The antibody Fv studied here covered a largely helical surface of PapB, the major pilus subunit operon regulatory protein of Enterobacteriaceae. That surface mixes aliphatic and aromatic side chains with a few charged ones and includes a short loop.

Target: MDGVVSDYNFFLEKSHCSRIRRGVIKPGILTDEQYELLIELSPVYSSKIIYAMRDYLVAGHPRKTVCERHNVSNGYLSTSLKKLYYTNSVVIRLMQIYKSNHQ

Starting design: VH: EVQLQQSGAELVKPGASVKLSCTASGFTFIIYIVHWVKQRPEQGLEWIGRIVPILGVVKYDPKFQGKATITADTSSNAAYLQLSSLTSEDTAVYFCARQIGIIIYWGQGTLVTVSS VL: DIVLTQSPASLAVSLGQRATISCRASESVYLLKKNYLHWYQQKPGQPPKLLIYRASNLASGIPTRFSGSGSRTDFTLTINPVEADDVATYYCQQGLFFSWAFGGGTKLEIK

In silico complex, binder last:
């Protein structure tokens, strides 16, 4: 395993589920621009999974449909989504810090 | 004005290690990417790797895996490149670049010379 | 790992003429409706300077005589007309997944 995913694997394995849950994204609510920015920061490097997650998070298609259309396992989709949810949880916390500093 | 300041030129012996720094001033973003790029004398640009400092996520070009270590310190607004087991092929200018979306700020480069 | 092949390695062009530099990627750099292929100019002793981003978009402050075209794997930088200030080395760079790779470079000289 290269060093690219080591910090994310550490968080996923240490049961920091509450931080991931704070960053969970309802399917269908992201814009393409928001999605692209989250992908930019996250250790996700497969076009296949990136297009699958877009169909889920931006277009709002059901998980089963997304997995079948893109030929990805439900486990792979879940693991990849958790990476985005963790990144999003960090972004949300930073936005709160910025908001406090501007008030 | 955003300015990237890289550490000064290094003259080092084969087998040693060196740690280069890249510090920003006038830079207020806390979400950004730092890249390191190598350029050997009169040769092209080689991407070494990148770090997302706030997340601690690092990715290397396979060619530099084991050679380079990229770290960052968000409190001092600095990023670092450590090169180990230096050989003459490591003689190069090393650039840092900070990226926010399509905006990229480049450092001036640091010359590392490896000579016996 | 995406490999970028630039051609030619060097190019001599008369002032006022057209220079054309090509870049071929070993894999598509197209993702989410964007081509993650960029062009840089570098002069001796300086860091690279962005000319064109996402295949065809002119970077801020860059003259309109620079243009880019292409998609997916095949890209072209065009300089028309070539001026004396354009003597430099030009690189294509892919930024897919914000992981960079550079082409081998093209040295432009004036005849």
């Amino acid at each position: 395993m290269d060093g690219v995913v080591s910090d994310y694997n550490f968080f996923l394995e240490k049961s920091h589920c509450s931080r991931i849950r704070r960053g969970v994204i309802k399917p269908g609510i992201l814009t393409d621009e928001q999605y692209e920015l989250l992908i930019e920061l996250s250790p996700v490097y497969s076009s296949k999974i990136i297009y699958a997650m877009r169909d889920y998070l931006v277009a709002g298609h059901p998980r089963k449909t997304v997995c079948e259309r893109h030929n990805v396992s439900n486990g792979y989709l879940s693991t990849s989504l958790k990476k985005l949810y963790y990144t999003n949880s960090v972004v949300i916390r930073l936005m709160q810090i910025y908001k406090s500093n501007h008030q | 004005e955003v300015q990237l300041q890289q550490s000064g030129a290094e003259l080092v012996k084969p087998g040693a290690s060196v740690k280069l720094s890249c510090t920003a001033s006038g830079f207020t973003f806390i979400i950004y990417i730092v890249h390191w790029v190598k350029q050997r004398p009169e040769q092209g640009l080689e991407w070494i790797g990148r770090i997302v400092p706030i997340l601690g996520v690092v990715k290397y070009d396979p060619k530099f895996q084991g050679k380079a270590t990229i770290t960052a310190d968000t409190s001092s607004n600095a990023a670092y490149l450590q090169l180990s087991s230096l050989t003459s092929e490591d003689t190069a200018v090393y650039f840092c670049a900070r990226q926010i979306g399509i905006i990229i700020y480049w450092g001036q480069g640091t010359l590392v010379t490896v000579s016996s | 790992d995406i490999v970028l092949t630039q051609s030619p390695a060097s190019l001599a062009v008369s002032l006022g003429q057209r220079a054309t530099i090509s870049c071929r990627a070993s894999e598509s750099v197209y993702l989410l409706k964007k081509n993650y292929l960029h062009w840089y100019q570098q002069k001796p002793g300086q860091p690279p300077k962005l000319l064109i981003y996402r295949a065809s978009n002119l970077a801020s402050g860059i003259p309109t005589r620079f243009s880019g075209s292409g998609s997916r794997t095949d890209f072209t930088l065009t300089i028309n007309p070539v001026e004396a200030d354009d003597v430099a080395t030009y690189y294509c760079q892919q930024g897919l997944f914000f992981s960079w790779a550079f082409g081998g470079g093209t040295k432009l000289e004036i005849k």

Every structure, and every gain, loss or tie described here, was estimated by computation rather than measured. Each design was made from the best one so far, the template, and compared with it. Antibody residues are marked VH or VL and numbered sequentially along each chain; unmarked residues are PapB's.

## Design 1

VH G101->S changed a glycine that grazed E40, and VL L31->H replaced a leucine lying against S47, I50 and Y51. The design scored far below the template and could not be placed reliably. Histidine may have been too polar for that patch, though the serine could also be responsible.

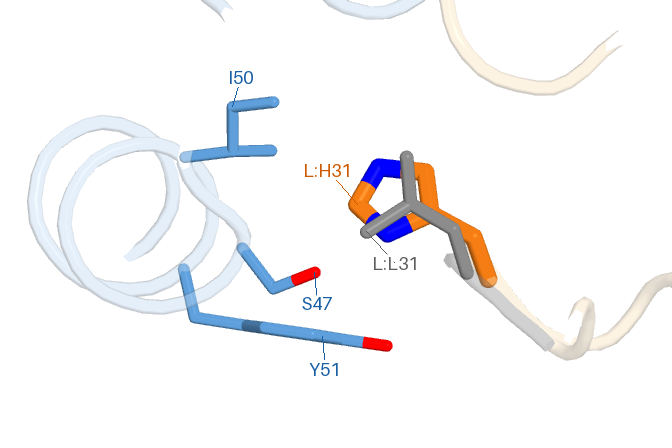
VL L31->H laid onto the template's pose near S47, I50 and Y51, with the old side chain gray, the new one orange and target residues blue. Dashes in these pictures mark polar contacts in a single prediction; the text counts only contacts that most of the models share.

## Design 2

VH I30->F enlarged a residue resting on L94 and Y98, while VL Y36->S shrank one with no lasting target contact. The pair was predicted to destabilize the complex greatly. No dependable pose emerged to show why.

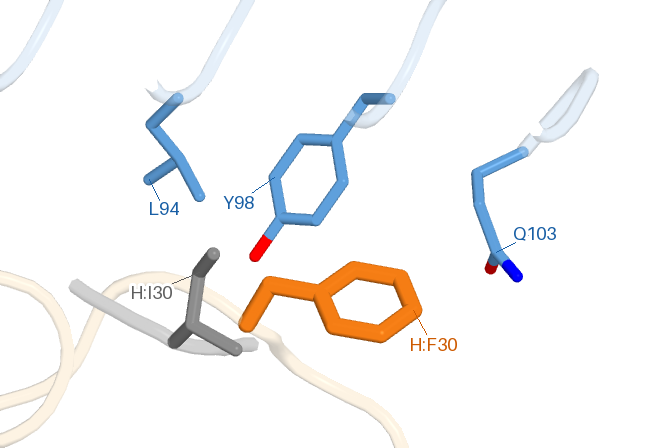
VH I30->F beside L94, Y98 and Q103.

## Design 3

VL L31->P altered the leucine on S47, I50 and Y51, and VL F97->W enlarged the ring against Y45 and I50. This design scored below the template, its placement uncertain. Proline may have distorted the loop, or tryptophan may have been too bulky.

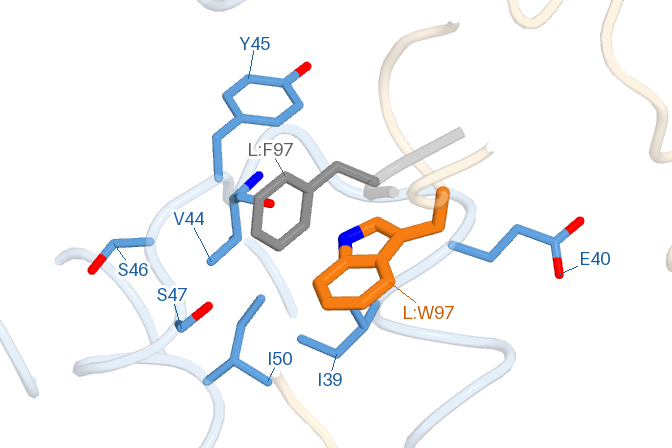
VL F97->W laid onto the template's pose near Y45 and I50.

## Design 4

VH I30->P replaced the isoleucine on L94 and Y98, and VL F97->L the phenylalanine on Y45 and I50. Together they were predicted to stabilize the complex, and this design became the template.

The proline kept both partners, while the leucine lay along Y45, S46 and S47. VH I33 gained contact with L41, VH I54 with V90, and VH R50 hydrogen-bonded to the E40 backbone. A stiffer loop or a better-fitting leucine may have settled the Fv, but their effects could not be separated.

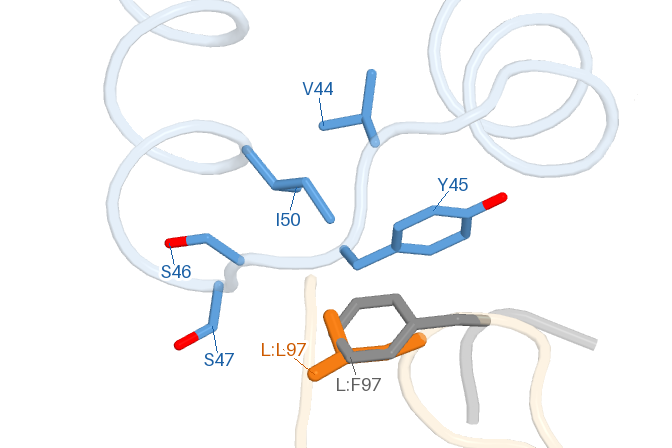
VL F97->L beside Y45, S46, S47 and I50.

## Design 5

Methionine entered twice: VH K59->M, where lysine leaned on Y45, and VL L31->M, against S47, I50 and Y51. The result scored below the template. Both methionines kept those partners, but VL L97 slid from Y45 and S46 to I50, and VL F98 traded I39 for Y45. This rearrangement next door may explain the loss.

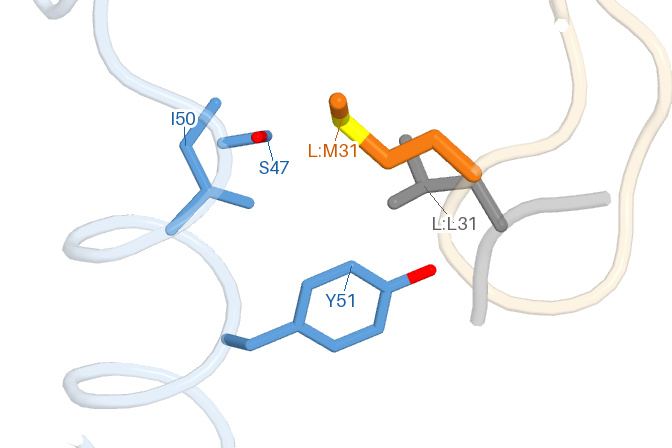
VL L31->M beside S47, I50 and Y51.

## Design 6

VH I54->V shortened a side chain touching V90, and VL L97->M changed the leucine along Y45, S46 and S47. The design scored level with the template, which was retained. Valine touched L94 instead, methionine added I50, and VH L55 lost Y86. Small gains and losses may have cancelled.

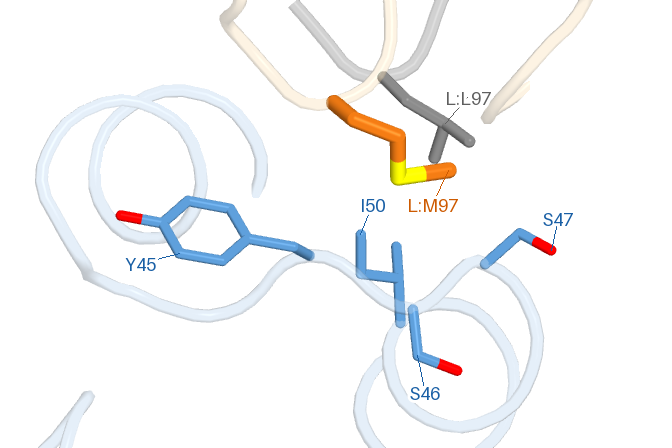
VL L97->M beside Y45, S46, S47 and I50.

## Design 7

VL L32->Q changed a leucine nestled among Y35, I50, Y51 and R54, its backbone hydrogen-bonded to Y51. On its own, this mutation was predicted to destabilize the complex severely, and no reliable pose remained. Glutamine's amide probably suited this mostly hydrophobic pocket poorly, since burying a polar group is costly without hydrogen-bond partners.

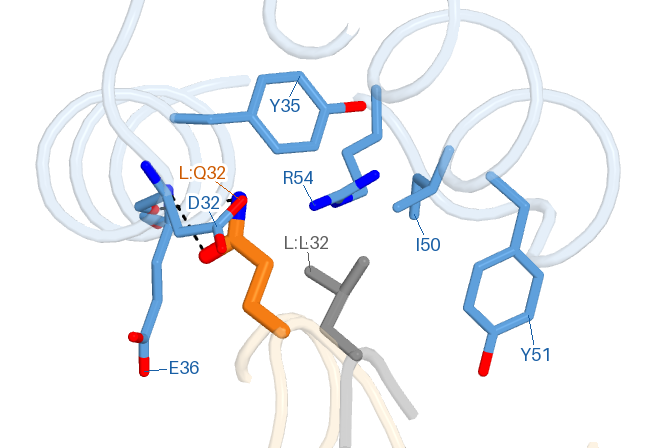
VL L32->Q among Y35, I50, Y51 and R54.

## Design 8

VH V52->G removed a side chain that brushed L41, and VL F98->T replaced a ring covering I39 and E40. The design fell far below the template. The Fv shifted: glycine made no lasting contact, threonine reached only E40, and the VH R50 hydrogen bond to E40 vanished. Losing nonpolar bulk at either site could have unseated it.

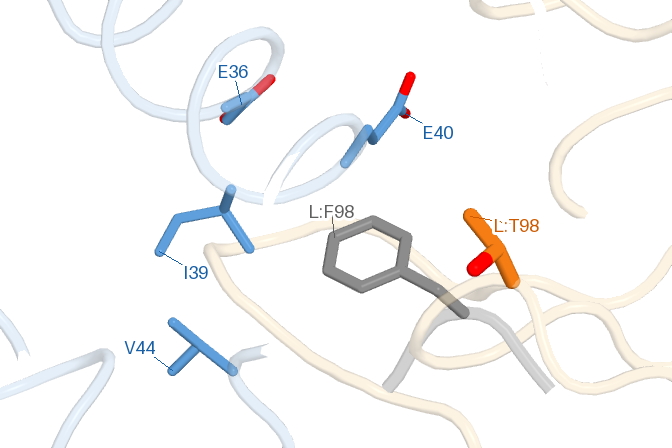
VL F98->T beside I39 and E40.

## Design 9

VL L31->F put a ring in place of the leucine on S47, I50 and Y51, and VL K34->D reversed a charge that formed a salt bridge with E36. A large destabilization was predicted, with no trustworthy pose. Aspartate would be expected to repel E36, although crowding by phenylalanine may have contributed.

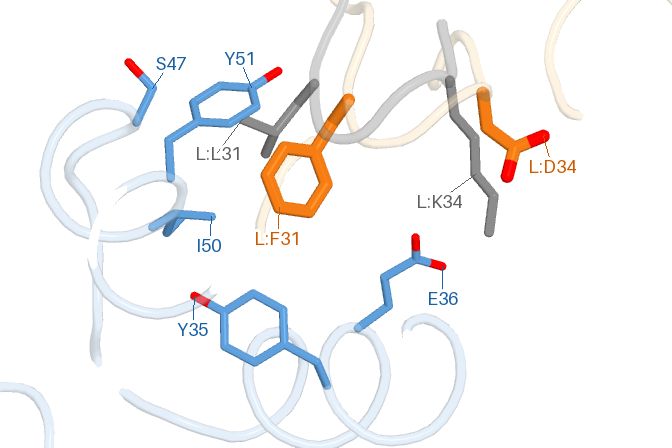
VL L31->F and VL K34->D laid onto the template's pose near E36, S47, I50 and Y51.

## Design 10

VL L31->K brought a charge to the leucine's site on S47, I50 and Y51, while VL L97->I moved the branch point of the side chain along Y45, S46 and S47. This scored far below the template. In a shifted pose, lysine only skimmed S47 and Y51, isoleucine lay on I50, and VL F98 left I39 and E40. Either charge or altered shape may have disrupted the packing.

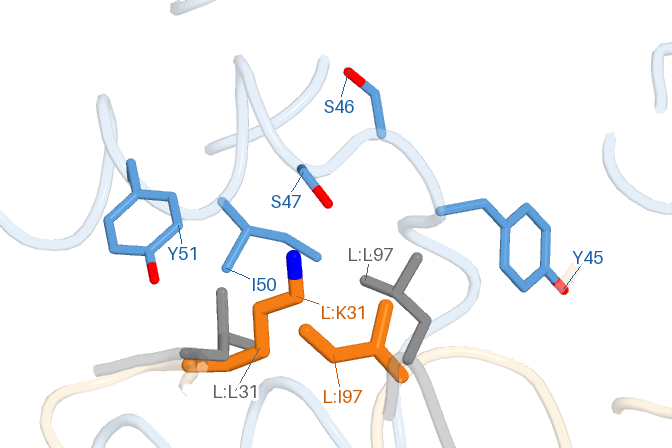
VL L97->I and VL L31->K near Y45, S47, I50 and Y51.

## Design 11

VL L97->A trimmed the leucine along Y45, S46 and S47 to a methyl group. The mutation was predicted to destabilize the complex. Alanine made only glancing contact with V44 and I50, suggesting that this position needed enough length to cover the target's loop.

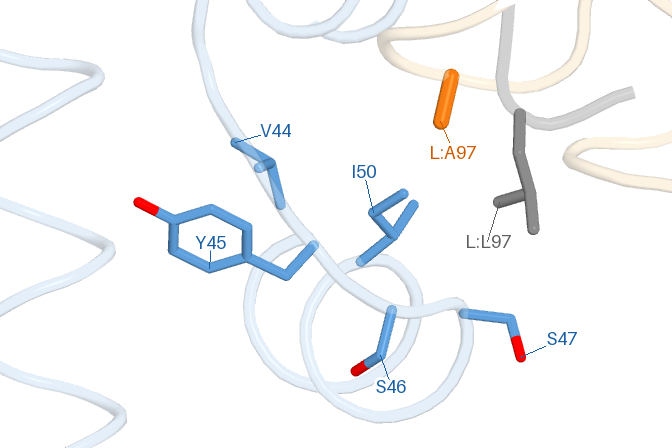
VL L97->A near V44, Y45, S46, S47 and I50.

## Design 12

VH V58->L lengthened a residue that scarcely reached Y45, and VL Y36->R replaced the tyrosine lacking a steady partner. The design scored above the template and took its place. Leucine met V4, and arginine formed a salt bridge with E36. Extra charge pairing is a plausible reason, but neither mutation was tested alone.

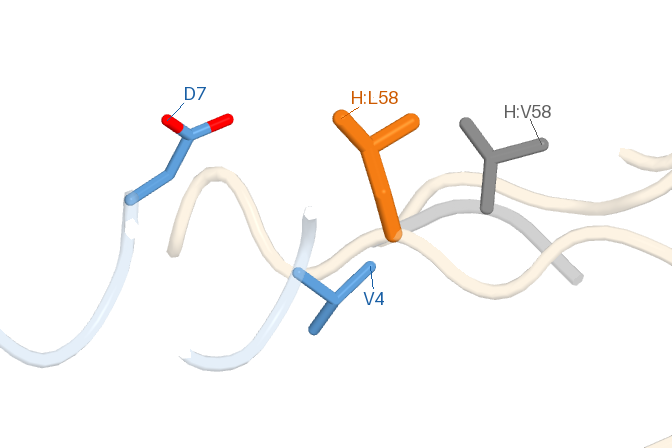
VH V58->L beside V4 and D7.

## Design 13

VH I54->Y replaced an isoleucine that by now only grazed V90 and L94. It was predicted to stabilize the complex and was carried forward.

Tyrosine rested on L94, its broad ring probably covering that exposed leucine better. VH F27 also gained M1, and VH F29 gained V5 and Y8, while VH L58 lost V4. Some of the benefit may therefore have been indirect.

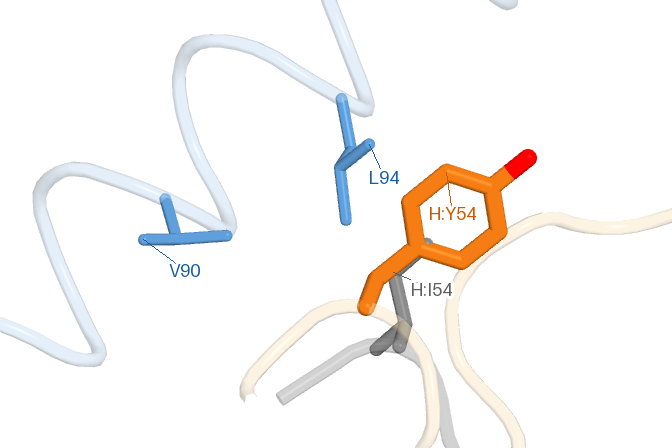
VH I54->Y beside V90 and L94.

## Design 14

VH Y54->D exchanged the ring on L94 for a short acid. The design scored far below the template and had no dependable pose. Isoleucine, valine and tyrosine had all offered this helix a nonpolar surface; a carboxylate would likely shed water there with little in return.

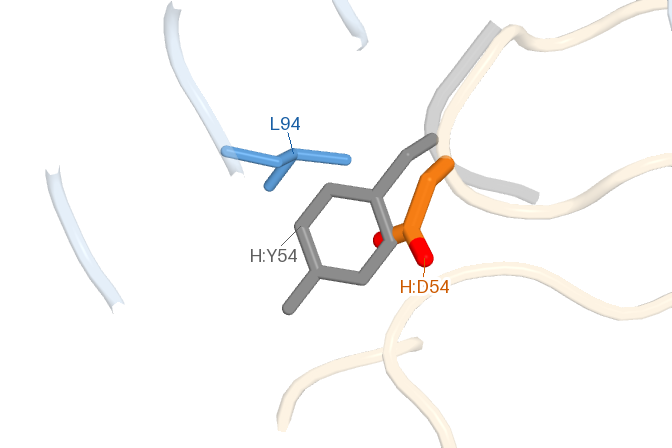
VH Y54->D beside L94.

## Design 15

VH I100->L swapped the isoleucine on M1 for its isomer. Predicted stability was essentially unchanged, so the template stayed. Leucine kept M1 and added V4, suggesting that this site accepted either shape.

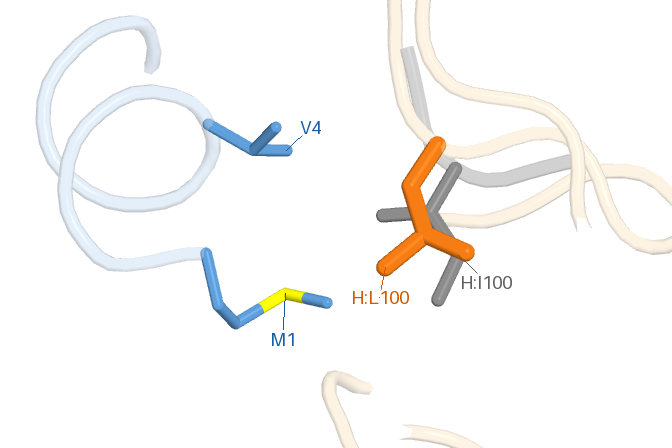
VH I100->L beside M1 and V4.

## Design 16

VH T28->V changed a threonine just reaching Y98, and VH L55->I a leucine set among L41, Y86, T87 and V90. The pair scored below the template. Isoleucine kept those partners and valine had no steady one, but VH F27 lost M1, and VH F29 lost V5 and Y8. Either mutation may have disturbed the loop carrying those phenylalanines.

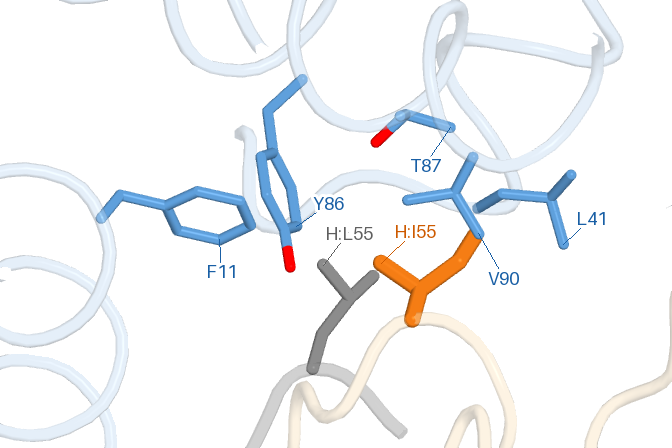
VH L55->I among L41, Y86, T87 and V90.

## Design 17

VH Q99->P replaced a glutamine hydrogen-bonded to E40, and VL L97->N the leucine on Y45 and S47. The combination was predicted to destabilize the complex strongly. Asparagine hydrogen-bonded to S47 and the Y45 backbone, but proline lost E40, and the VH contacts with M1, V5 and Y8 through VH F27 and VH F29 disappeared. The new bonds apparently did not offset those losses.

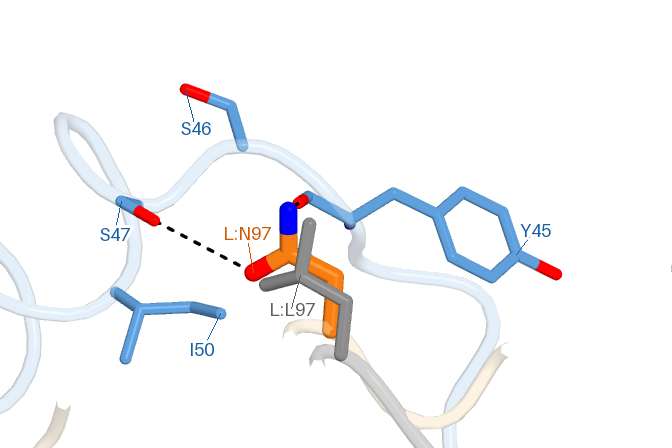
VL L97->N beside Y45, S46 and S47.

## The resulting antibody

Design 13 was the best overall and scored far above the start, with a confidently modelled interface. It carried VH I30->P, VH I54->Y, VH V58->L, VL Y36->R and VL F97->L.

Final design: VH: EVQLQQSGAELVKPGASVKLSCTASGFTFPIYIVHWVKQRPEQGLEWIGRIVPYLGVLKYDPKFQGKATITADTSSNAAYLQLSSLTSEDTAVYFCARQIGIIIYWGQGTLVTVSS VL: DIVLTQSPASLAVSLGQRATISCRASESVYLLKKNRLHWYQQKPGQPPKLLIYRASNLASGIPTRFSGSGSRTDFTLTINPVEADDVATYYCQQGLLFSWAFGGGTKLEIK

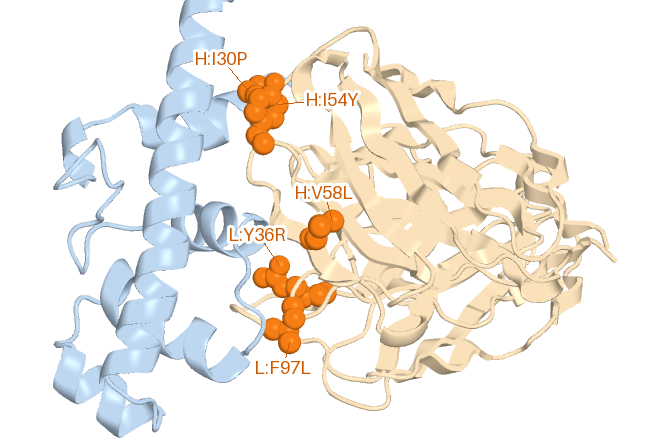
The final complex, with PapB pale blue, the Fv pale orange and side chains that differ from the start as orange spheres.

Against PapB, the predictions favored nonpolar coverage of two patches. On one, VH F29, P30, I31, Y54 and L55 spread over L41 and the helix from Y86 to Y98, with tyrosine the best residue tried at VH 54. On the other, VL L32 sat among Y35, I50 and Y51, beside VL L31, while a medium-sized hydrophobic residue at VL 97 covered Y45 and S47, and VL F98 covered I39 and E40. The acids were met by positive charges at VL 34 and VL 36 for E36, and by hydrogen bonds from VH R50 and VH Q99 for E40.

The clearest things to avoid, each tested alone, were glutamine at VL 32, aspartate at VH 54 and alanine at VL 97. Replacing VL L31, shrinking VL F98 or making VL 34 acidic was also disfavored, though only ever alongside a second mutation.